# Designing a minibinder for a Neisseriaceae nuclease-like protein

The target is a nuclease-like protein from Neisseriaceae.

Target sequence: MTLSAALLSGFILLSSACAKSVEVENPEQADNARIYHATVKNVHDGDTIRVTDGHGREIRIRMAYIDAPELNQAHGQSSRDALRTVLQRQNVQIEVFDTDQYGRQVARVLLDGRDVNLQQIRQGNAWHYRSIARRNQNPADYAQYERSEAAAKQERAGLWRDRNPMAPWTYRQQQRRNEQ

Starting binder sequence: QNKKKIKKLYKELDERVDEFRKKKKKAKKEGDVSDKTKEELGELLDEIEDLIEELYELMGGDYEPLDYYLNQIR

Predicted complex (target, then binder):
């Protein structure tokens, strides 16, 4: 029983012959290339958080495929507060889909295996952002996000209590046009 | 009705995508770019994505023509 554990000590300085096999047994590099553990440091709004990874790096996360109301838009603060209640100071897994040139990761946030991006949609705290998602999102996830948004609308959850709530992309375009 | 609005949005989308591509090409040709140029490219991308989302909503979700524009900004 314990002798199998002693053979794994071969990655301690048996580097000549075992170095290549030790590299294969590094689970952070082989198994978790796009998923990592982090602690949520703060929740900026209903689809943006900041986390600290296992190396102490602070990383901004844009929650993929959803779009929450802006903070100064109707429902923006309630969307953020709902996300904060769920995520503040929690340990999460970050599944990274993309990283922009400013180091912000576009990602799914998992809490105890649950998709929190999806939860924001299901509770009426964000829209499914479809044009990008149609092309890039896993098709089964796309269908699940669509069903969850439909359920949120039918139940009049959160922002869907308004009969015709303004989408964040429409709100942003109005702000752009007004500033010109 | 929606056809006029869709046409106007496509014209706006064409203009923003053209602006993005010209600015990106110039920045690449000149090497390292300023933080200002990076910010302007990012803001153009955000605007393009929002225009695409508006069009997607108006067109009932059936959307092969917009894949052309998504390819132009990658």
């Amino acid at each position: 029983m314990t002798l199998s554990a002693a053979l794994l000590s071969g990655f301690i300085l048996l580097s000549s012959a075992c170095a290549k096999s030790v590299e294969v047994e590094n689970p952070e590099q082989a198994d978790n290339a796009r998923i990592y553990h982090a602690t949520v440091k703060n929740v900026h709004d209903g689809d943006t958080i900041r986390v600290t990874d296992g190396h102490g790096r602070e990383i901004r996360i844009r929650m993929a495929y959803i779009d929450a109301p802006e903070l100064n838009q109707a429902h923006g603060q309630s969307s953020r507060d709902a996300l904060r209640t769920v995520l503040q100071r929690q340990n999460v897994q970050i599944e990274v889909f993309d990283t922009d040139q400013y180091g912000r990761q576009v990602a799914r946030v998992l809490l105890d295996g649950r998709d929190v991006n999806l939860q924001q949609i299901r509770q009426g705290n964000a829209w499914h952002y479809r044009s990008i998602a149609r092309r890039n999102q896993n098709p089964a996830d796309y269908a699940q996000y669509e069903r969850s948004e439909a359920a949120a609308k039918q139940e009049r959850a959160g922002l869907w209590r308004d009969r015709n709530p303004m989408a964040p992309w429409t709100y942003r375009q109005q702000q752009r046009r007004n500033e010109q | 009705q929606n056809k006029k609005k869709i046409k106007k949005l496509y014209k706006e989308l064409d203009e923003r995508v053209d602006e993005f591509r010209k600015k990106k090409k110039k920045a690449k040709k000149e090497g390292d770019v300023s933080d200002k140029t990076k910010e302007e490219l990012g803001e153009l991308l955000d605007e393009i994505e929002d225009l695409i989302e508006e069009l997607y909503e108006l067109m009932g979700g059936d959307y092969e023509p917009l894949d052309y524009y998504l390819n132009q900004i990658r």

All structures here, and all verdicts on whether an edit helps, harms or preserves binding, are computed rather than measured.

## The binder's third helix

Q: How does predicted affinity change with the binder edit Asp67Asn?

A: It falls. Binder Asp67, in helix 3, forms a salt bridge with target Arg134, which neutral asparagine cannot do. The candidate has no reliable pose, so its contacts are unknown, but the charge seems to matter in the starting design.

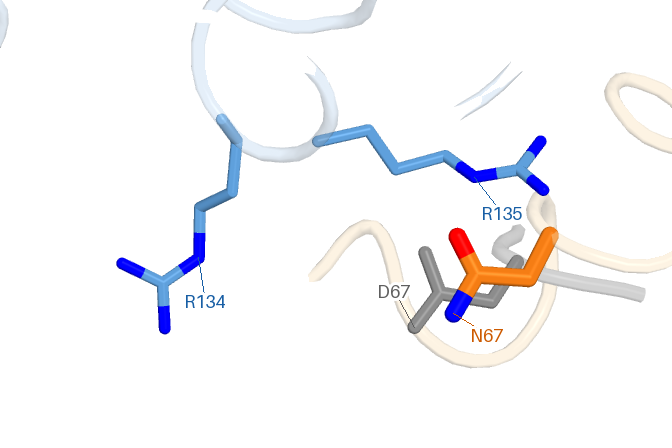
Asp67Asn near target Arg134 and Arg135, with the old side chain gray, the new one orange and target residues blue. Dashes in these pictures mark polar contacts in a single prediction; a bond that most other predictions lack is treated as absent in the text.

Q: Does predicted binding rise after Leu41Ile/Asp67Asn?

A: No, it falls sharply. Binder Leu41, in helix 2, has no lasting target contact, and the charge that pairs with target Arg134 is again removed. With no dependable pose, the further drop is unexplained. The starting design remains the running best.

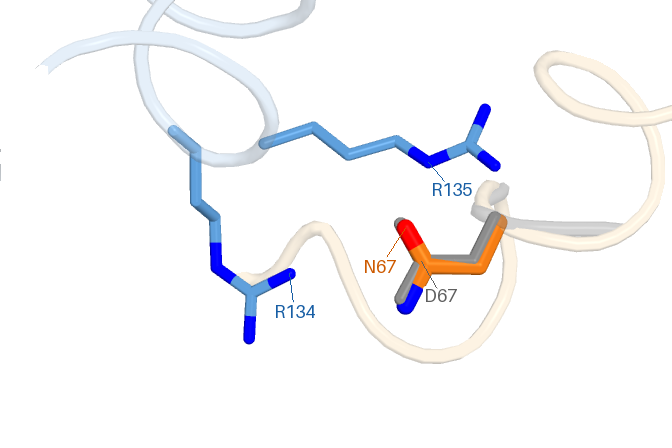
Asp67Asn, laid onto the earlier pose, near target Arg134 and Arg135.

## Around the target's Tyr129 to Arg135 stretch

Q: Is Glu12Asn/Glu49Gln a predicted improvement over the running best?

A: Yes, an improvement, and both edits are carried forward. In helix 1, position 12 trades a salt bridge with target Arg177 for a faint touch on Gln173. In helix 2, Gln49 keeps the backbone hydrogen bond to target Tyr129 and the packing on Tyr129 and Ile132, and adds a hydrogen bond to Ser131.

As the pose shifts, binder Glu57 gains a salt bridge with target Arg130 and packing on Trp169, while binder Asp50 loses its backbone bond to Tyr129. Neither edit can be credited alone.

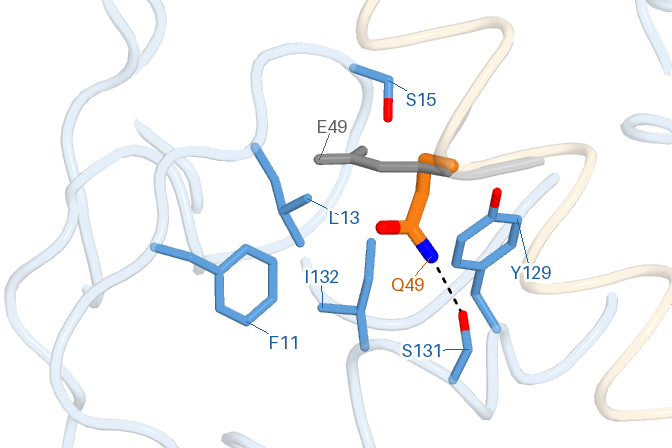
Glu49Gln near target Tyr129, Ser131 and Ile132, with the old binder laid onto the new pose.

Q: Is Ile52Leu/Asn71Met predicted to lose affinity?

A: Yes, affinity is lost. Position 52, in helix 2, only grazes target Ser131 with either side chain. In helix 3, Asn71 has no stable contact, and methionine merely brushes target Arg135. Binder Asp50 even regains its backbone bond to target Tyr129, so the contacts do not explain the loss.

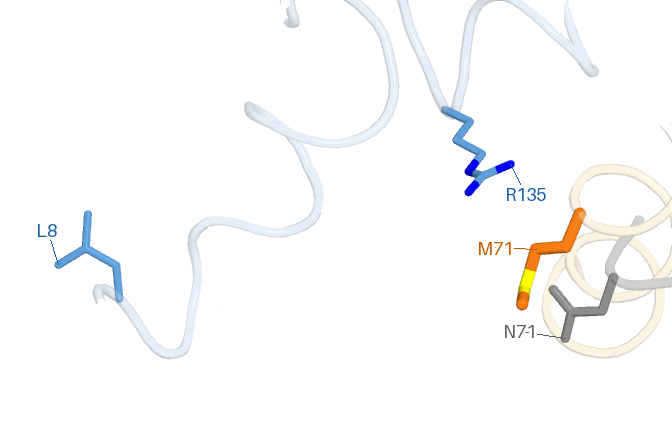
Asn71Met near target Leu8 and Arg135.

Q: True or false: Tyr63Leu strengthens predicted binding.

A: True, binding improves, and this candidate becomes the running best. Binder Tyr63, in the loop before helix 3, hydrogen-bonds to the backbone of target Ser131 and packs against Ser131 and Arg135. Leucine gives up the bond but extends the packing to Arg134, and binder Asp50 recovers its backbone bond to target Tyr129. A compact hydrophobic group may fit better against the arginines' nonpolar stems.

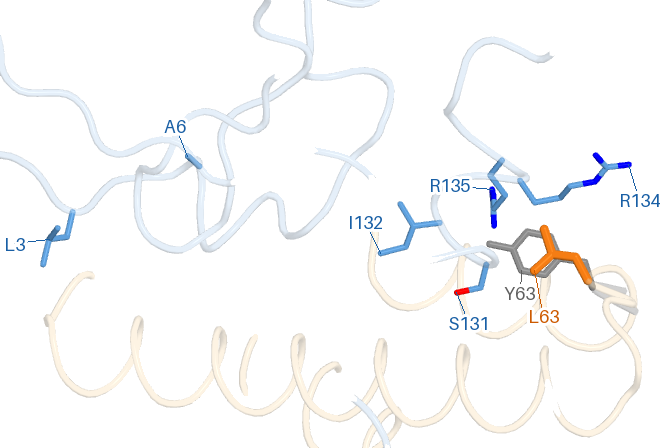
Tyr63Leu near target Ser131, Ile132, Arg134 and Arg135.

## The second helix and its flanking loop

Q: Does Glu39Asp make the binder stickier in the prediction?

A: No, about equally sticky, so the edit is not kept. Neither side chain at this helix 2 position holds a target contact. The pose moves, but shortening the side chain while keeping its charge appears to matter little.

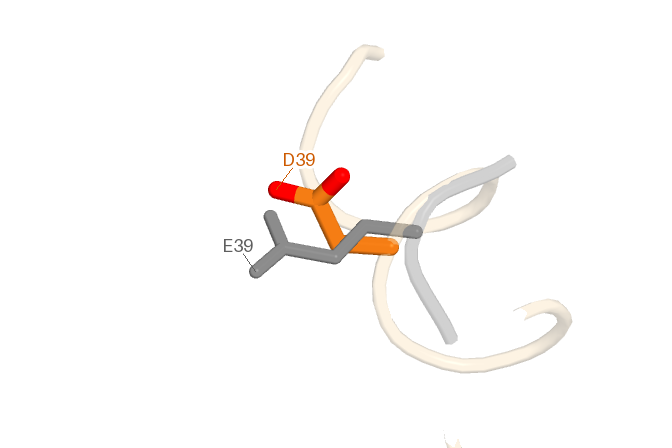
Glu39Asp, with no target residue close enough to draw.

Q: What happens to predicted affinity with Gln49Lys/Glu53Lys?

A: It falls steeply. Binder Gln49 has a backbone bond to target Tyr129 and rests against Ile132. Binder Glu53, also in helix 2, packs on target Tyr129 and Trp169 and hydrogen-bonds to Ser131 and the backbone of Arg130 and Ser131. No trustworthy pose emerges for the candidate. Lysine side chains cannot accept hydrogen bonds, and two new positive charges probably suit this arginine-rich surface poorly.

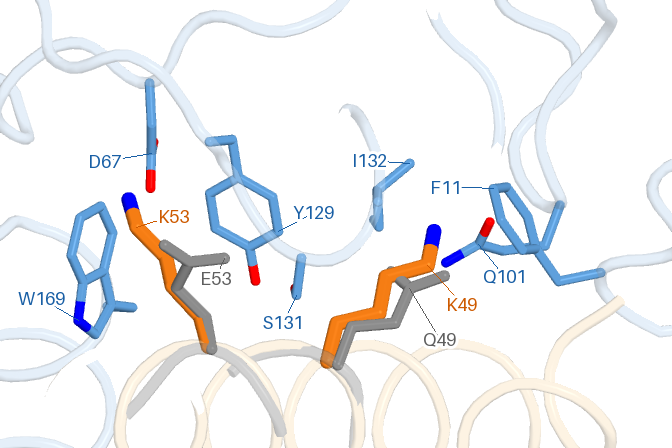
Gln49Lys/Glu53Lys, laid onto the earlier pose, near target Tyr129, Ser131, Ile132 and Trp169.

Q: Does modelled binding rise after Gly42Tyr/Asp50Ile?

A: No, it falls a long way. In helix 2, Gly42 makes a backbone bond to target Tyr102, while Asp50 bonds to target Tyr129, packs on Trp169 and forms salt bridges with Arg172 and Arg176. The candidate docks differently, with Tyr42 against target Leu7 and Phe11, and Ile50 against Trp169 and Gln173. Losing the aspartate's polar network is a plausible cause, though added bulk at 42 may contribute.

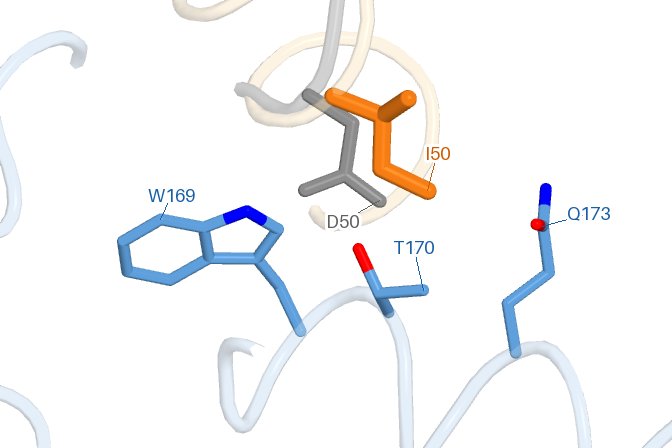
Asp50Ile near target Trp169, Thr170 and Gln173, with the old binder laid onto the new pose.

Q: Is Asp32Leu/Glu39Arg expected to improve on the running best?

A: No, it's a large step backward. Neither binder position, 32 in the loop or 39 in helix 2, has a persistent target contact before or after, so contacts offer no explanation. The binder does become more positive, which might be unfavorable near the target's arginines.

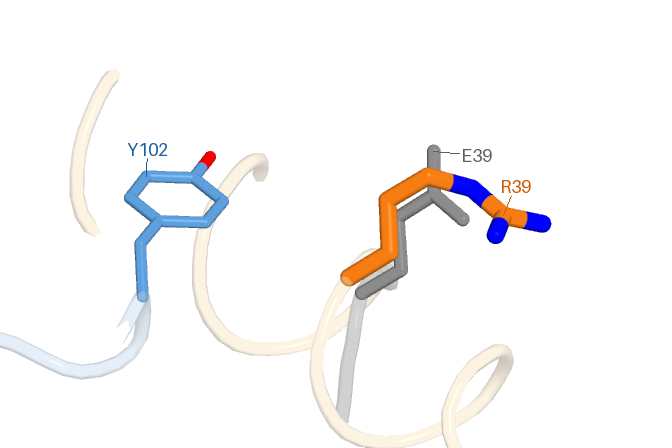
Glu39Arg near target Tyr102.

## Across the main binding face

Q: Does Glu53Gln/Asp67Asn lose predicted affinity?

A: No, it gains affinity and becomes the running best. Binder Gln53 retains glutamate's hydrogen bonds and aromatic packing, and also packs on target Ser131. Binder Asp67, by now paired with target Arg135, exchanges that salt bridge for a hydrogen bond. Binder Glu57 slips off target Trp169.

Asp67Asn alone was unfavorable in the starting design. Either Gln53 offsets it or the intervening edits have changed what position 67 needs; this candidate cannot distinguish the two.

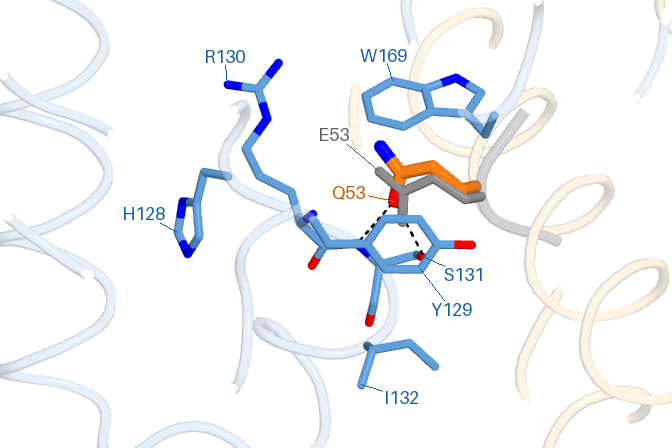
Glu53Gln near target Tyr129, Arg130, Ser131 and Trp169.

Q: True or false: Lys38Tyr/Tyr56Ser strengthens computed binding.

A: False; binding gets much weaker. Both positions lie in helix 2. Lys38 just reaches target Gln101, whereas Tyr38 packs on Gln101 and Tyr102. Binder Tyr56 lies against target Arg130, Ser131 and Arg134 and hydrogen-bonds to Arg134, and serine keeps none of this.

The shifted pose also breaks the bonds from binder Asp46 to target Tyr102 and from binder Asn71 to target Arg135. Removing the ring at 56 is the likelier cause, although it is not tested alone.

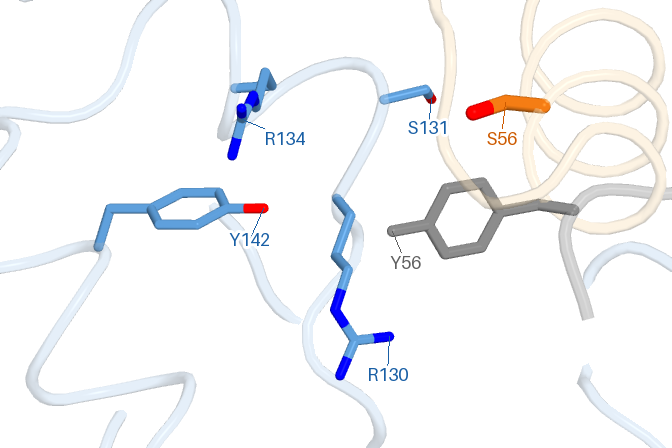
Tyr56Ser near target Arg130, Ser131, Arg134 and Tyr142.

Q: Is the binder predicted to be stickier with Asp50Glu/Arg74Ile?

A: No, far less sticky. Binder Glu50 keeps the salt bridges to target Arg172 and Arg176 and adds a bond to Gln173, but no longer bonds to Tyr129. Binder Gln49 and Gln53 lose their backbone bonds to target Tyr129 and Arg130, respectively.

At the binder's end, Ile74 removes a like-charge approach to target Arg135 but makes only glancing contacts. One inference is that the longer acid at 50 displaces helix 2, so charge alone is not enough.

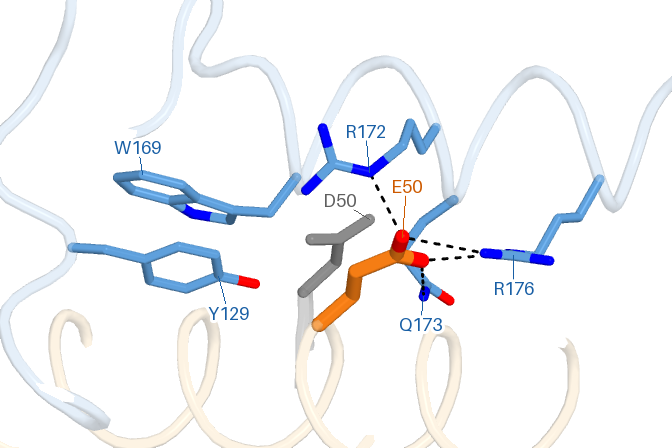
Asp50Glu near target Tyr129, Trp169, Arg172, Gln173 and Arg176.

## The first helix and the target's Tyr102 loop

Q: How does predicted affinity respond to Lys29Arg/Leu41Ile?

A: It holds steady, and the running best stands. Neither position 29, in helix 1, nor position 41 engages the target consistently with either side chain. Binder Gly42 picks up a backbone bond to target Gln101 without evident benefit. Leu41Ile, earlier part of a much weaker candidate, appears tolerable in this setting.

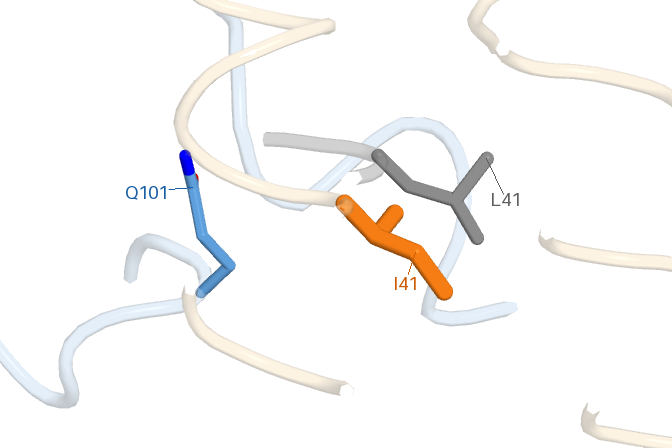
Leu41Ile near target Gln101.

Q: Does predicted binding rise after Asp46Phe/Glu47Gln?

A: No, it drops sharply. In helix 2, Asp46 hydrogen-bonds to and packs on target Tyr102, while Glu47 lies against target Gln173 and Arg176. The candidate adopts another pose, with Phe46 on target Arg50 and Arg60 and Gln47 without a regular partner. The two acids may help position the helix, but their roles are not separated.

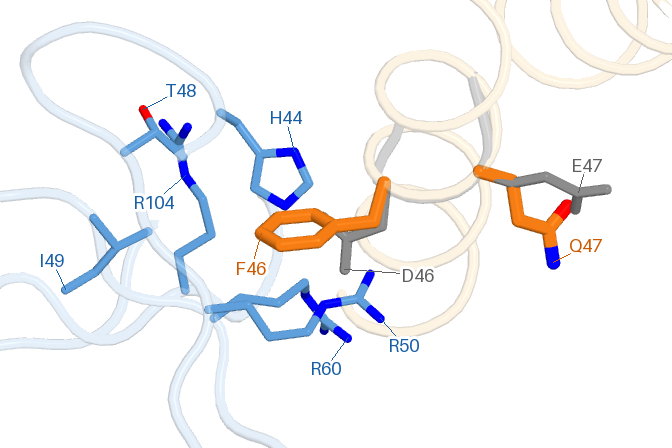
Asp46Phe/Glu47Gln near target His44, Arg50, Arg60 and Arg104, with the old binder laid onto the new pose.

Q: Does Lys24Phe improve on the running best in the model?

A: No, it's a major step backward. Position 24, in helix 1, has no sustained target contact as either residue. Yet the pose shifts: binder Asp46 loses its bond to target Tyr102, and binder Gln49 and Asp50 lose their backbone bonds to target Tyr129. Binder Glu57 regains packing on target Trp169. The effect seems indirect, and its cause is unclear.

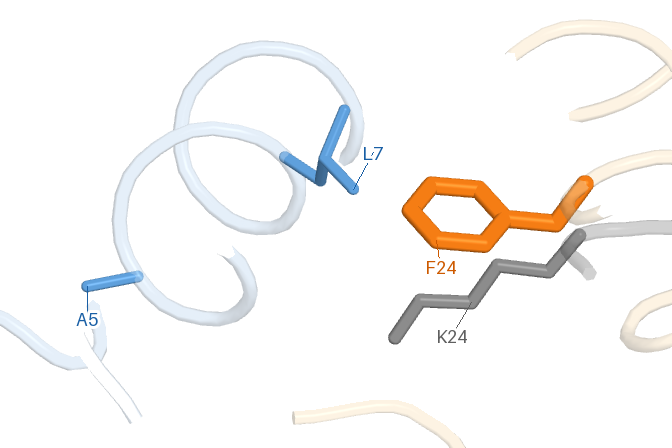
Lys24Phe near target Ala5 and Leu7.

## The complex as a whole

The overall best design carries Glu12Asn/Glu49Gln/Glu53Gln/Tyr63Leu/Asp67Asn. It is predicted to bind far better than the start, with a confidently modelled interface.

Final binder sequence: QNKKKIKKLYKNLDERVDEFRKKKKKAKKEGDVSDKTKEELGELLDEIQDLIQELYELMGGDLEPLNYYLNQIR

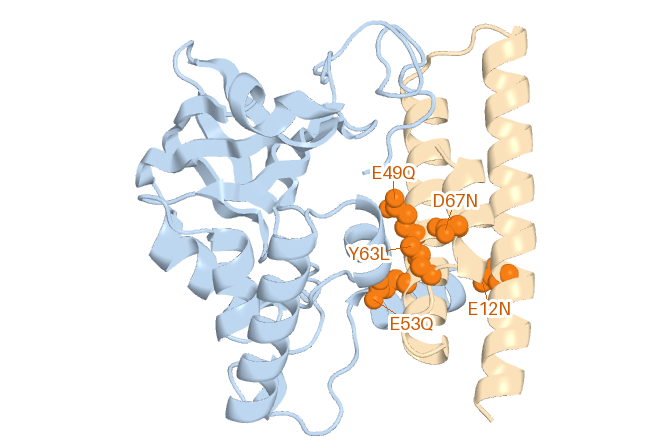
The final complex, with the target pale blue, the binder pale orange and side chains that differ from the start as orange spheres.

The predictions favor an interface carried by binder helix 2. At its center, Asp50 supplies a short acid that reaches target Tyr129, Arg172 and Arg176. Neutral glutamines suit 49 and 53, along the target's Tyr129 to Ile132 stretch. Aromatic Tyr56 covers target Arg130 and Arg134, and acidic Glu57 pairs with Arg130.

At one end, binder Gly42 and Asp46 hold target Tyr102, with binder Glu47 against target Arg176. At the other, compact, hydrophobic Leu63 packs on target Arg134 and Arg135, the best-isolated gain. Binder Asn67 and Asn71 hydrogen-bond to target Arg135, though Asn67 is favored only alongside the other retained edits.

Mostly on the evidence of paired edits, the predictions disfavor lysines at 49 and 53, a longer or nonpolar residue at 50, a small one at 56, and bulky rings at 42 or 46. They also disfavor phenylalanine at 24, even though that position makes no lasting contact with the target.